The target is alpha-ribazole phosphatase from Streptomyces, possibly just one domain of it. The site is a largely hydrophobic patch of helices and loops, bordered by charged side chains, and the binder is a nanobody.

Target sequence: MTVRLTLVCAPAPAQRPVRFGVDAPLDERALRQTRALAGALPVNATLYAAPSRRCGQTAAALGWEAVVEEAALRDIDMGNWRGRTLAAVAAEDEAGLGIWMKDPDAAPHGGESVAQLYRRVASWLGALPPDAGQVLAVVEQAVARAAVVRALDAPLPSFWRVDVPPLSSVQLSGRAGRWNLRMGTVLAGRLRGHDGEGSASGGGQYL

Starting nanobody: QVQLVESGGGLVQPGRSLRLSCAASGYTGTMAYVAWYRQAPGKQRELVASILSGYGADYADSVKGRFTISRDNGKNTVYLQMNSLKPEDTAVYYCNVNLEPYWGQGTQVTVSS

The predicted pose of the binder on its target:
Amino acid sequence: MTVRLTLVCAPAPAQRPVRFGVDAPLDERALRQTRALAGALPVNATLYAAPSRRCGQTAAALGWEAVVEEAALRDIDMGNWRGRTLAAVAAEDEAGLGIWMKDPDAAPHGGESVAQLYRRVASWLGALPPDAGQVLAVVEQAVARAAVVRALDAPLPSFWRVDVPPLSSVQLSGRAGRWNLRMGTVLAGRLRGHDGEGSASGGGQYL
Amino acid sequence: QVQLVESGGGLVQPGRSLRLSCAASGYTGTMAYVAWYRQAPGKQRELVASILSGYGADYADSVKGRFTISRDNGKNTVYLQMNSLKPEDTAVYYCNVNLEPYWGQGTQVTVSS
Repeated sequence: MTVRLTLVCAPAPAQRPVRFGVDAPLDERALRQTRALAGALPVNATLYAAPSRRCGQTAAALGWEAVVEEAALRDIDMGNWRGRTLAAVAAEDEAGLGIWMKDPDAAPHGGESVAQLYRRVASWLGALPPDAGQVLAVVEQAVARAAVVRALDAPLPSFWRVDVPPLSSVQLSGRAGRWNLRMGTVLAGRLRGHDGEGSASGGGQYL
Repeated sequence: QVQLVESGGGLVQPGRSLRLSCAASGYTGTMAYVAWYRQAPGKQRELVASILSGYGADYADSVKGRFTISRDNGKNTVYLQMNSLKPEDTAVYYCNVNLEPYWGQGTQVTVSS
């Protein structure tokens, strides 16, 4: 029995600069981009979304109905950094920012450490029924990163080495408690072609 | 061991562009956080631009819309594209990786007519 899980990363918020932990609504450009992707996703799937407004709007723009809101997939809790910009945190809590990147158990903001996020996501993956079949979930980037680290059984600092662009997908297959990351999925849509040749994808702003 | 080498500075007229580079030789970790700082004569060093993986880029108000930070993890290199340069951008520019206490010599940017 096999579970086929596709994690869809929600679009970036429109606001710049990005603020830690802020759940801002998507703008119309993000919604149009999301609607354009709906045909590229598996059908006949169990549908989840993280509880954020952004993930709910993403799921709705994908045309999903009967979506299960899943608390275990919520974004990492950024504690007292919530609402602050990267520049503000770097200026006001430089040591905290440094240790957060180095020590997966650190939670200098008082929210969740990377390790706490990892365990929550790993537990959710482990709780999926072995016969769940196709599963789709809309999540934020941090959850998708944690899921990749778990699927590869990678050292937890690898969290910082996984980049999941907005509106990209992570595809995992699970069997008997073992997960595999699937790469190299052929892109559908436009590009030019797919069918034909010369397909293209967008550039990342997420480094 | 770890050495940061900034380059790409120079003397330019207002309104022109420069692209700075920072090579992080000997660095074997992941560049989760990268930043550019600058220090003008007689002033304290200030954060100009930064990236944190997963959270995008952020900029000082004085450079928003004109400067763009980027990086190439495959080359352990950080970049700063500086457009529409102004005399007040005159400074020595330094990069930083992961907030580690390693600093290079910097690269001088001088903007004058």

Numbering runs sequentially along each chain, not by an antibody scheme. Every structure and every change in binding was computed, and none was measured. Each round mutated the parent, the best design up to that point. Mutated residues are the binder's, and the partners they touch are the target's.

## Round 1: Ser53→Tyr

Ser53, in CDR2, hydrogen-bonded through its backbone to Arg145. The Tyr variant's predicted affinity was far below the parent's. No reliable pose emerged, so the cause is uncertain, though the ring may have been hard to accommodate.

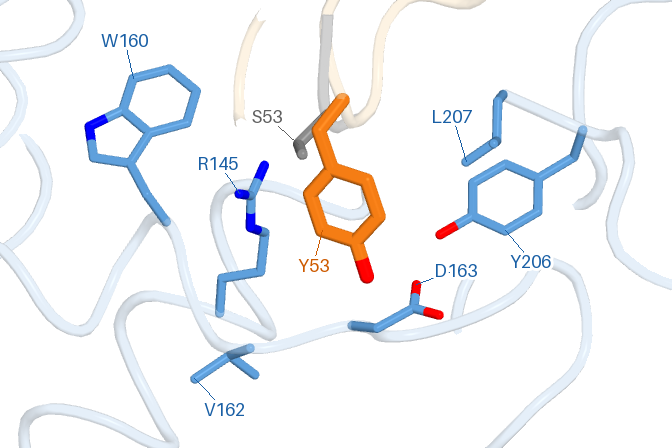
Ser53→Tyr near the target's Arg145, Trp160 and Asp163, with the old side chain gray, the new one orange and target residues blue. Here and below, any dashes link polar atoms that lie close in one sampled model; the description keeps to bonds found in a majority of the models.

## Round 2: Gly56→Ile

Gly56, in CDR2, only grazed Leu86 and Gln205. After the mutation, the binder showed a large loss in predicted affinity. The complex could not be modelled with confidence. Glycine allows backbone angles that branched isoleucine resists, and the loop may need them.

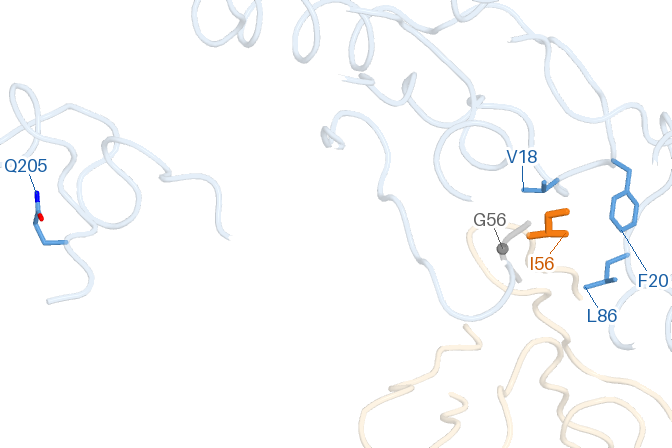
Gly56→Ile with the target's Val18, Phe20, Leu86 and Gln205.

## Round 3: Leu99→Glu

Leu99, in CDR3, lay against Glu94, Leu97 and Met101. Introducing Glu here severely compromised computed affinity. No dependable pose was found, but a carboxylate would plausibly suit neither the hydrophobic neighbors nor the like charge of Glu94.

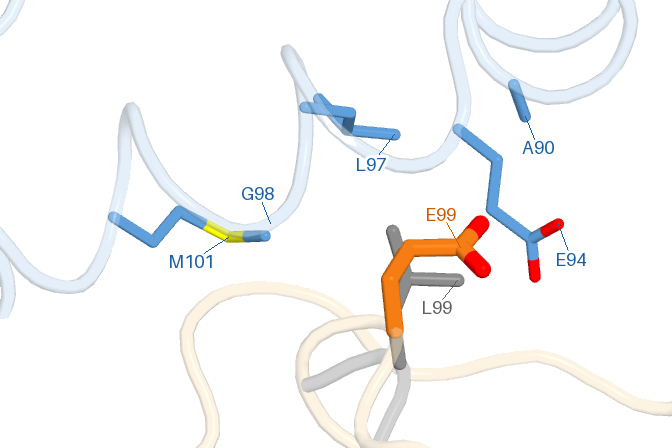
Leu99→Glu with the target's Glu94, Leu97 and Met101.

## Round 4: Leu52→Tyr

Leu52, in CDR2, nestled among Phe20, Leu86, Met101 and Trp160. The predicted effect on binding was strongly unfavorable. The binder could not be placed reliably, perhaps because this hollow fits leucine's shape and offers little to a hydroxyl.

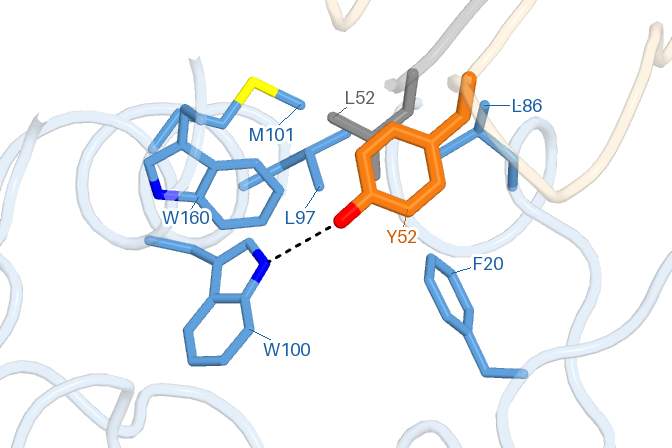
Leu52→Tyr among the target's Phe20, Leu86, Met101 and Trp160.

## Round 5: Leu52→Phe and Ser53→Met

Leu52 filled that hydrophobic hollow, while Ser53 bonded to Arg145. This variant's modelled affinity was much lower than the parent's. Again there was no trustworthy pose. Added bulk is a reasonable suspect, but either mutation could be responsible.

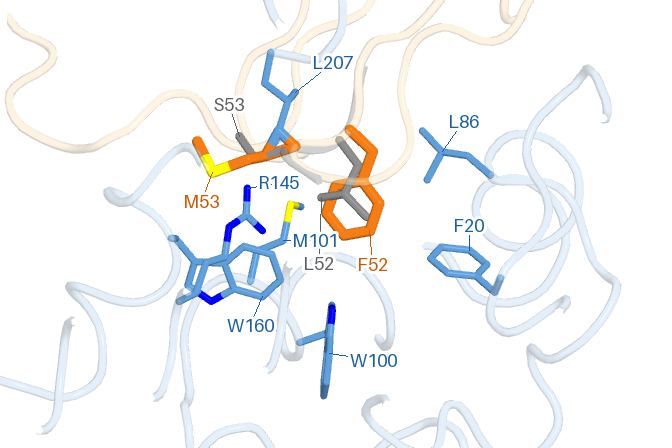
Leu52→Phe and Ser53→Met with the target's Phe20, Met101, Arg145 and Trp160.

## Round 6: Ala32→Lys and Tyr55→Trp

Ala32, in CDR1, touched Trp160, and Tyr55, in CDR2, rested on Phe20 and Trp100. With both mutations, the binder showed a large gain in predicted affinity and became the parent.

Lys32 lay along Met101 and Trp160 and hydrogen-bonded to the Met101 backbone. Trp55 kept the tyrosine's partners and reached Phe159 and Trp160 too. The broader indole probably filled this aromatic pocket better, while lysine offered both a nonpolar stem and a donor tip. Neither was tested alone.

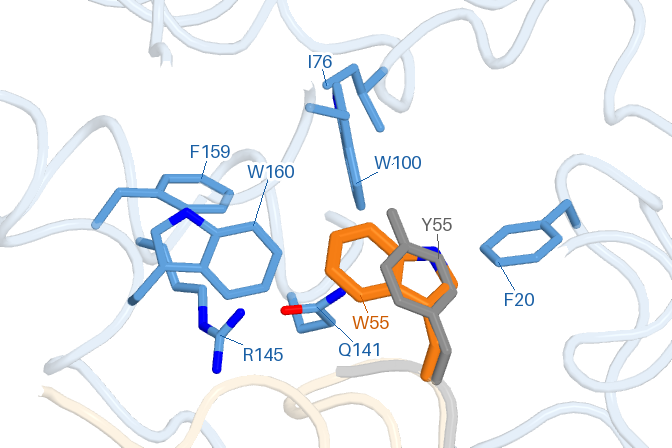
Tyr55→Trp with the target's Phe20, Trp100, Phe159 and Trp160.

## Round 7: Lys32→Pro and Trp55→Phe

Lys32 bonded to the Met101 backbone, and Trp55 occupied the aromatic pocket. Together, these substitutions sharply reduced computed affinity.

Pro32 still touched Met101 and Trp160 but could not donate the hydrogen bond. Phe55 kept Phe20 but otherwise turned to Val18, Arg19 and Leu86, and the binder's Leu52 lost Trp160. Aromatic character at 55 was apparently not enough, although the proline may share the blame.

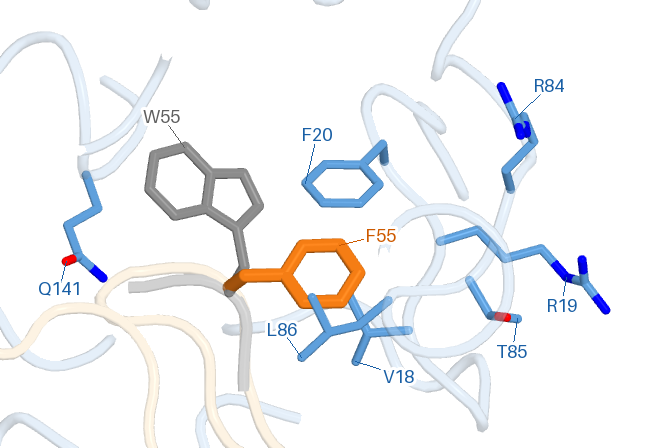
Trp55→Phe with the target's Val18, Arg19, Phe20 and Leu86.

## Round 8: Gly54→Leu and Gly56→Ser

Gly54, in CDR2, made a backbone hydrogen bond to Gln141, and Gly56 brushed Leu86. The pair was predicted to be highly unfavorable for binding.

Leu54 kept its bond and met Asp163 and Val164, while Ser56 bonded to the Val18 backbone. However, the binder's Ser53 lost its backbone bond to Arg145, and its Asp58 left Pro17. Replacing the glycines may have distorted the loop at a cost the new contacts could not repay.

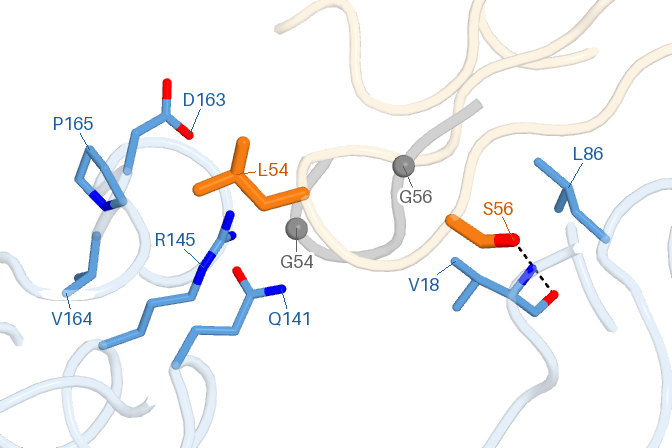
Gly54→Leu and Gly56→Ser with the target's Val18, Gln141, Asp163 and Val164.

## Round 9: Thr30→Val and Tyr33→Phe

In CDR1, Thr30 leaned on Trp160 and Arg161, and Tyr33 on Leu86, Leu97 and Met101. The variant's predicted affinity was higher than the parent's, so both mutations were carried forward.

Val30 kept the same partners, and Phe33 added Ala90. Each mutation removed a hydroxyl from a mostly nonpolar contact, which probably made burial cheaper, though their contributions cannot be separated.

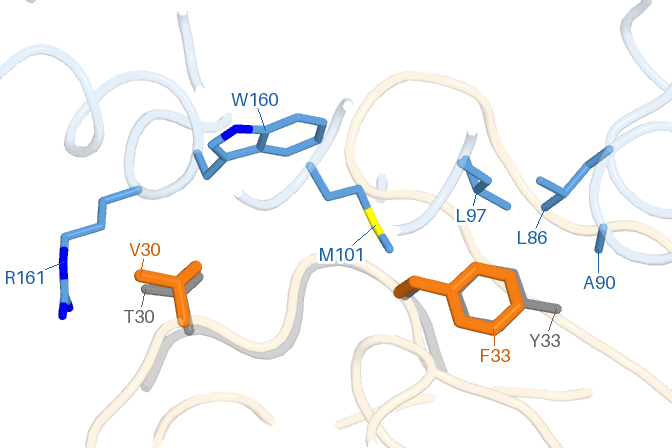
Tyr33→Phe and Thr30→Val with the target's Leu86, Ala90, Leu97, Met101, Trp160 and Arg161.

## Round 10: Ile51→Thr and Ser53→Tyr

Ile51, in CDR2, touched Leu207, while Ser53 bonded to Arg145 and contacted Trp160. After these mutations, the binder showed a loss in modelled affinity.

Thr51 still met Leu207. Tyr53 found room against Trp160 and Asp163, but retained only the backbone bond to Arg145. Nearby, the binder's Gly54 lost Gln141 and its Trp55 lost Ala142. The ring may have nudged the loop aside, although Thr51 could also have contributed.

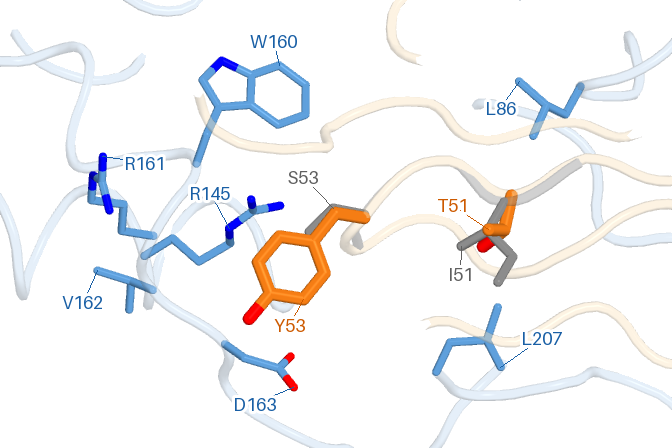
Ser53→Tyr and Ile51→Thr with the target's Arg145, Trp160, Asp163 and Leu207.

## Round 11: Gly54→Tyr and Leu99→Trp

Gly54 bonded to Gln141, and Leu99 sat against Glu94, Leu97 and Met101. Introducing the two aromatics greatly weakened predicted binding. No convincing pose remained, so crowding at either position is only a guess.

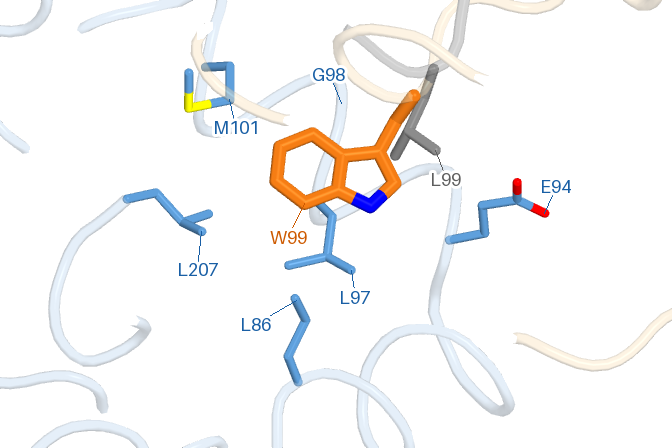
Leu99→Trp with the target's Glu94, Leu97, Gly98 and Met101.

## Round 12: Ser50→Asn and Ala57→Gly

In CDR2, Ser50 scarcely reached Leu86, and Ala57 scarcely reached Pro17. The computed effect on binding was unfavorable.

Asn50 pressed against Leu86, Gly57 had no consistent partner, and the binder's Ser53 lost its backbone bond to Arg145. An amide may be a poor match for leucine, or another glycine may have loosened the loop.

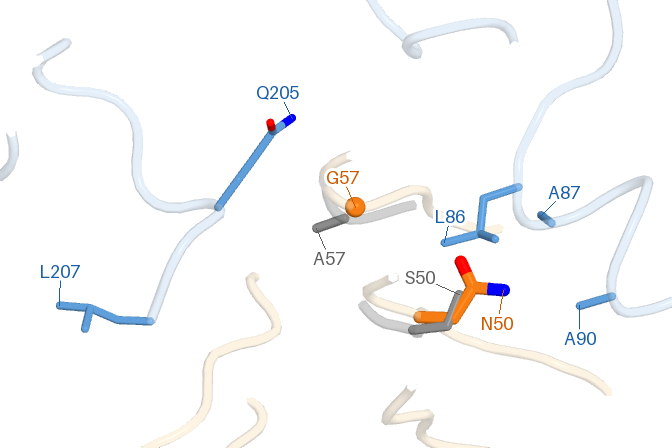
Ser50→Asn and Ala57→Gly with the target's Leu86, Ala87 and Ala90.

## Round 13: Ser50→Pro

Ser50 was still making only glancing contact with Leu86. The Pro variant's predicted affinity exceeded the parent's, and it became the new parent.

Pro50 sat against both Leu86 and Ala87. Its compact nonpolar ring probably suited this helical surface and may have stiffened the start of CDR2. The gain came even though the binder's Phe33 lost Leu86, and its Ser53 lost Trp160 and the backbone bond to Arg145.

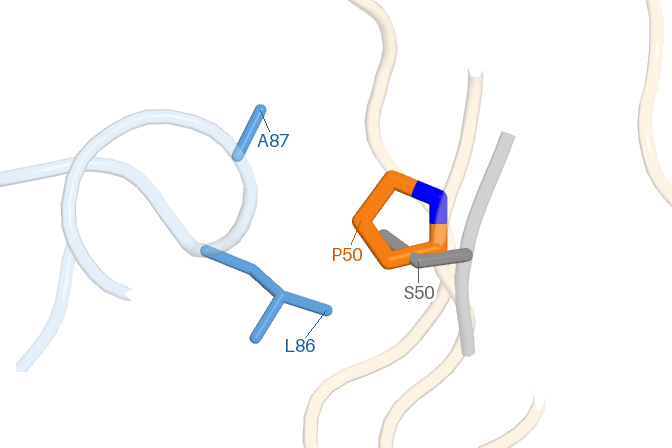
Ser50→Pro with the target's Leu86 and Ala87.

## Round 14: Asn98→Gly

Asn98, in CDR3, lightly touched Met101. After the mutation, the binder showed a drop in predicted affinity.

Gly98 merely skimmed Met101 and Lys102. The binder gained a hydrogen bond from Tyr37 to Glu94 and a salt bridge from Glu100 to Lys102, but its Val30 lost Trp160 and its Trp55 lost Ala142. Local contacts explain little here; the asparagine may have supported the loop's shape.

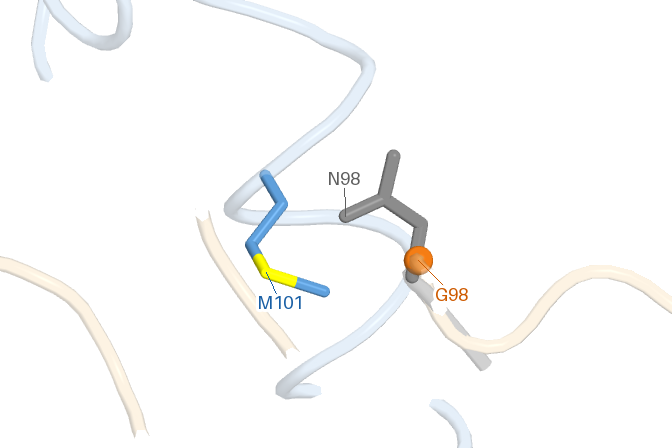
Asn98→Gly beside the target's Met101.

## Round 15: Val30→Ser and Trp55→Arg

Val30 rested on Trp160 and Arg161, and Trp55 contacted Phe20, Trp100, Ala142, Phe159 and Trp160. Introducing these polar residues badly compromised modelled affinity.

Ser30 hardly reached its partners. Arg55 bonded to the Arg19 backbone but, of the pocket residues, kept only Phe20. Both mutations surrendered nonpolar packing, which likely explains the loss.

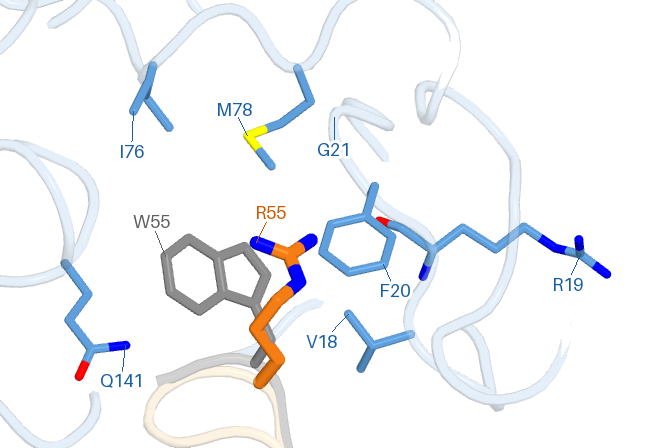
Trp55→Arg with the target's Val18, Arg19 and Phe20.

## Round 16: Pro50→Ile and Leu52→Val

Pro50 covered Leu86 and Ala87, and Leu52 filled the hollow lined by Phe20, Leu86, Met101 and Trp160. The predicted effect was markedly unfavorable.

The pose shifted, leaving Ile50 on Leu86 alone and Val52 on Leu86 and Leu207. The binder's Lys32 traded its Met101 bond for a salt bridge to Asp163, close to the like-charged Arg145. Valine may have been too short to anchor the loop, or isoleucine too bulky at 50.

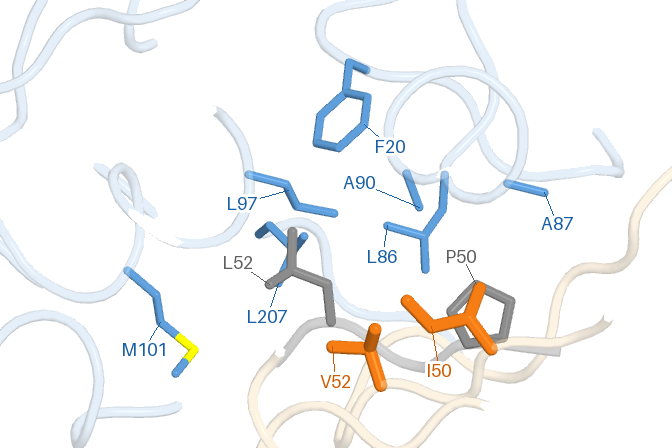
Leu52→Val and Pro50→Ile with the target's Phe20, Leu86, Ala87, Met101 and Leu207.

## Round 17: Leu52→Ile and Asp58→Asn

Leu52 sat in its hollow. Asp58, in CDR2, touched Pro17 and Ala87 and hydrogen-bonded to Thr85 and the backbone of Leu86 and Ala87. This variant's computed affinity was lower than the parent's.

Ile52 exchanged Phe20 for Trp100. Asn58 kept the backbone bonds and added one to Val18, but lost Thr85. A carboxylate probably caps the start of this target helix better than an amide, though the altered branching at 52 may matter too.

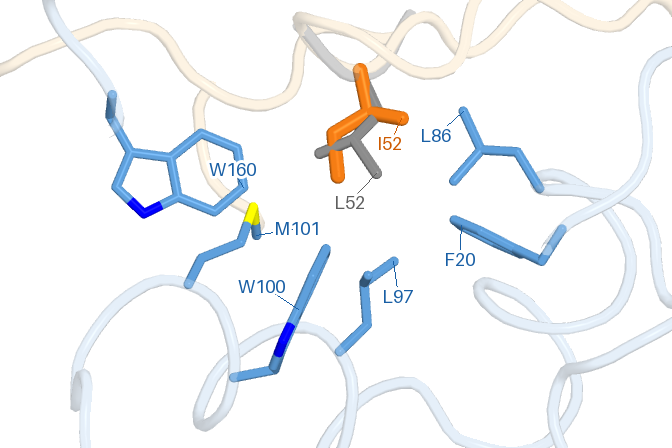
Leu52→Ile with the target's Phe20, Leu86, Trp100, Met101 and Trp160.

## Round 18: Gly54→Tyr and Gly56→Tyr

Gly54 bonded to Gln141, and Gly56 just reached Leu86. With both tyrosines, the binder showed a steep loss in predicted affinity.

Tyr54 lay on Arg145 and Trp160 without the Gln141 bond, and Tyr56 met Ala12, Pro13 and Val18. Between them, the binder's Trp55 lost Trp100, Ala142 and Phe159, suggesting that the glycines help it seat in its pocket.

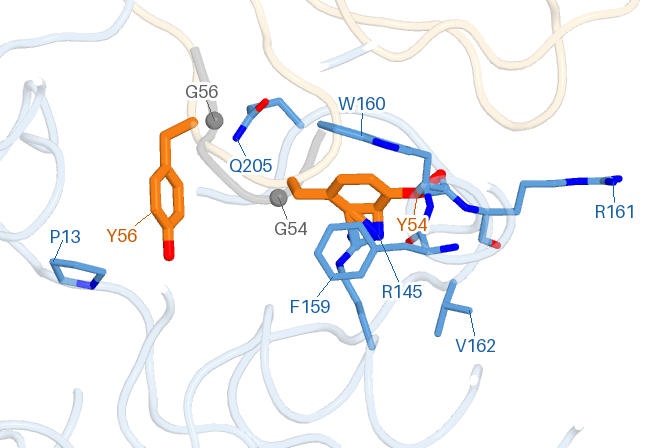
Gly54→Tyr and Gly56→Tyr with the target's Pro13, Arg145, Phe159 and Trp160.

## What this target wants

The best design came from round 13 and carried Thr30→Val, Ala32→Lys, Tyr33→Phe, Ser50→Pro and Tyr55→Trp. It had a confidently modelled interface and was predicted to bind far better than the starting nanobody.

Final nanobody: QVQLVESGGGLVQPGRSLRLSCAASGYTGVMKFVAWYRQAPGKQRELVAPILSGWGADYADSVKGRFTISRDNGKNTVYLQMNSLKPEDTAVYYCNVNLEPYWGQGTQVTVSS

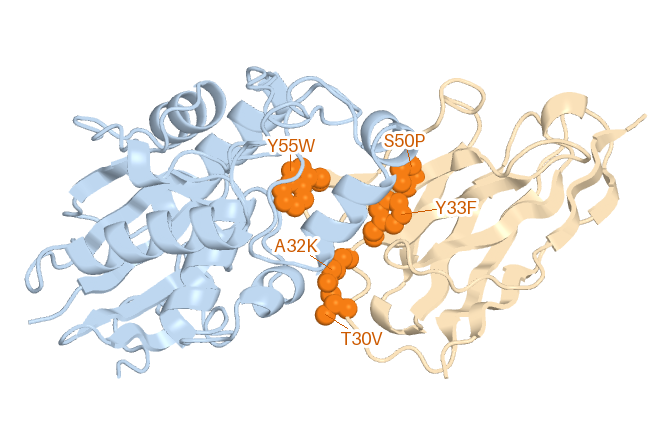
The final complex, with the target pale blue, the binder pale orange and side chains that differ from the start as orange spheres.

The predictions favor a closely fitted hydrophobic core. In the binder, that means tryptophan at 55 for the target's aromatic pocket, leucine at 52 for the neighboring hollow, and compact proline at 50 against Leu86 and Ala87. Nonpolar Val30 suits the target's Trp160, while Phe33 and Leu99 suit its Leu97 and Met101.

Around this core, they favor the binder's Lys32 bonding to the Met101 backbone, Ser53 to Arg145, and Asp58 to Thr85 and the adjoining helix, with glycines flanking Trp55. Many of these preferences rest on paired mutations and are individually less certain.

The predictions argue against side chains at 54 and 56, bulk at 53, reshaping Leu52, glycine at 98, and charge at 55 or 99. Extra polar contacts at the rim did not rescue variants whose hydrophobic packing had slipped.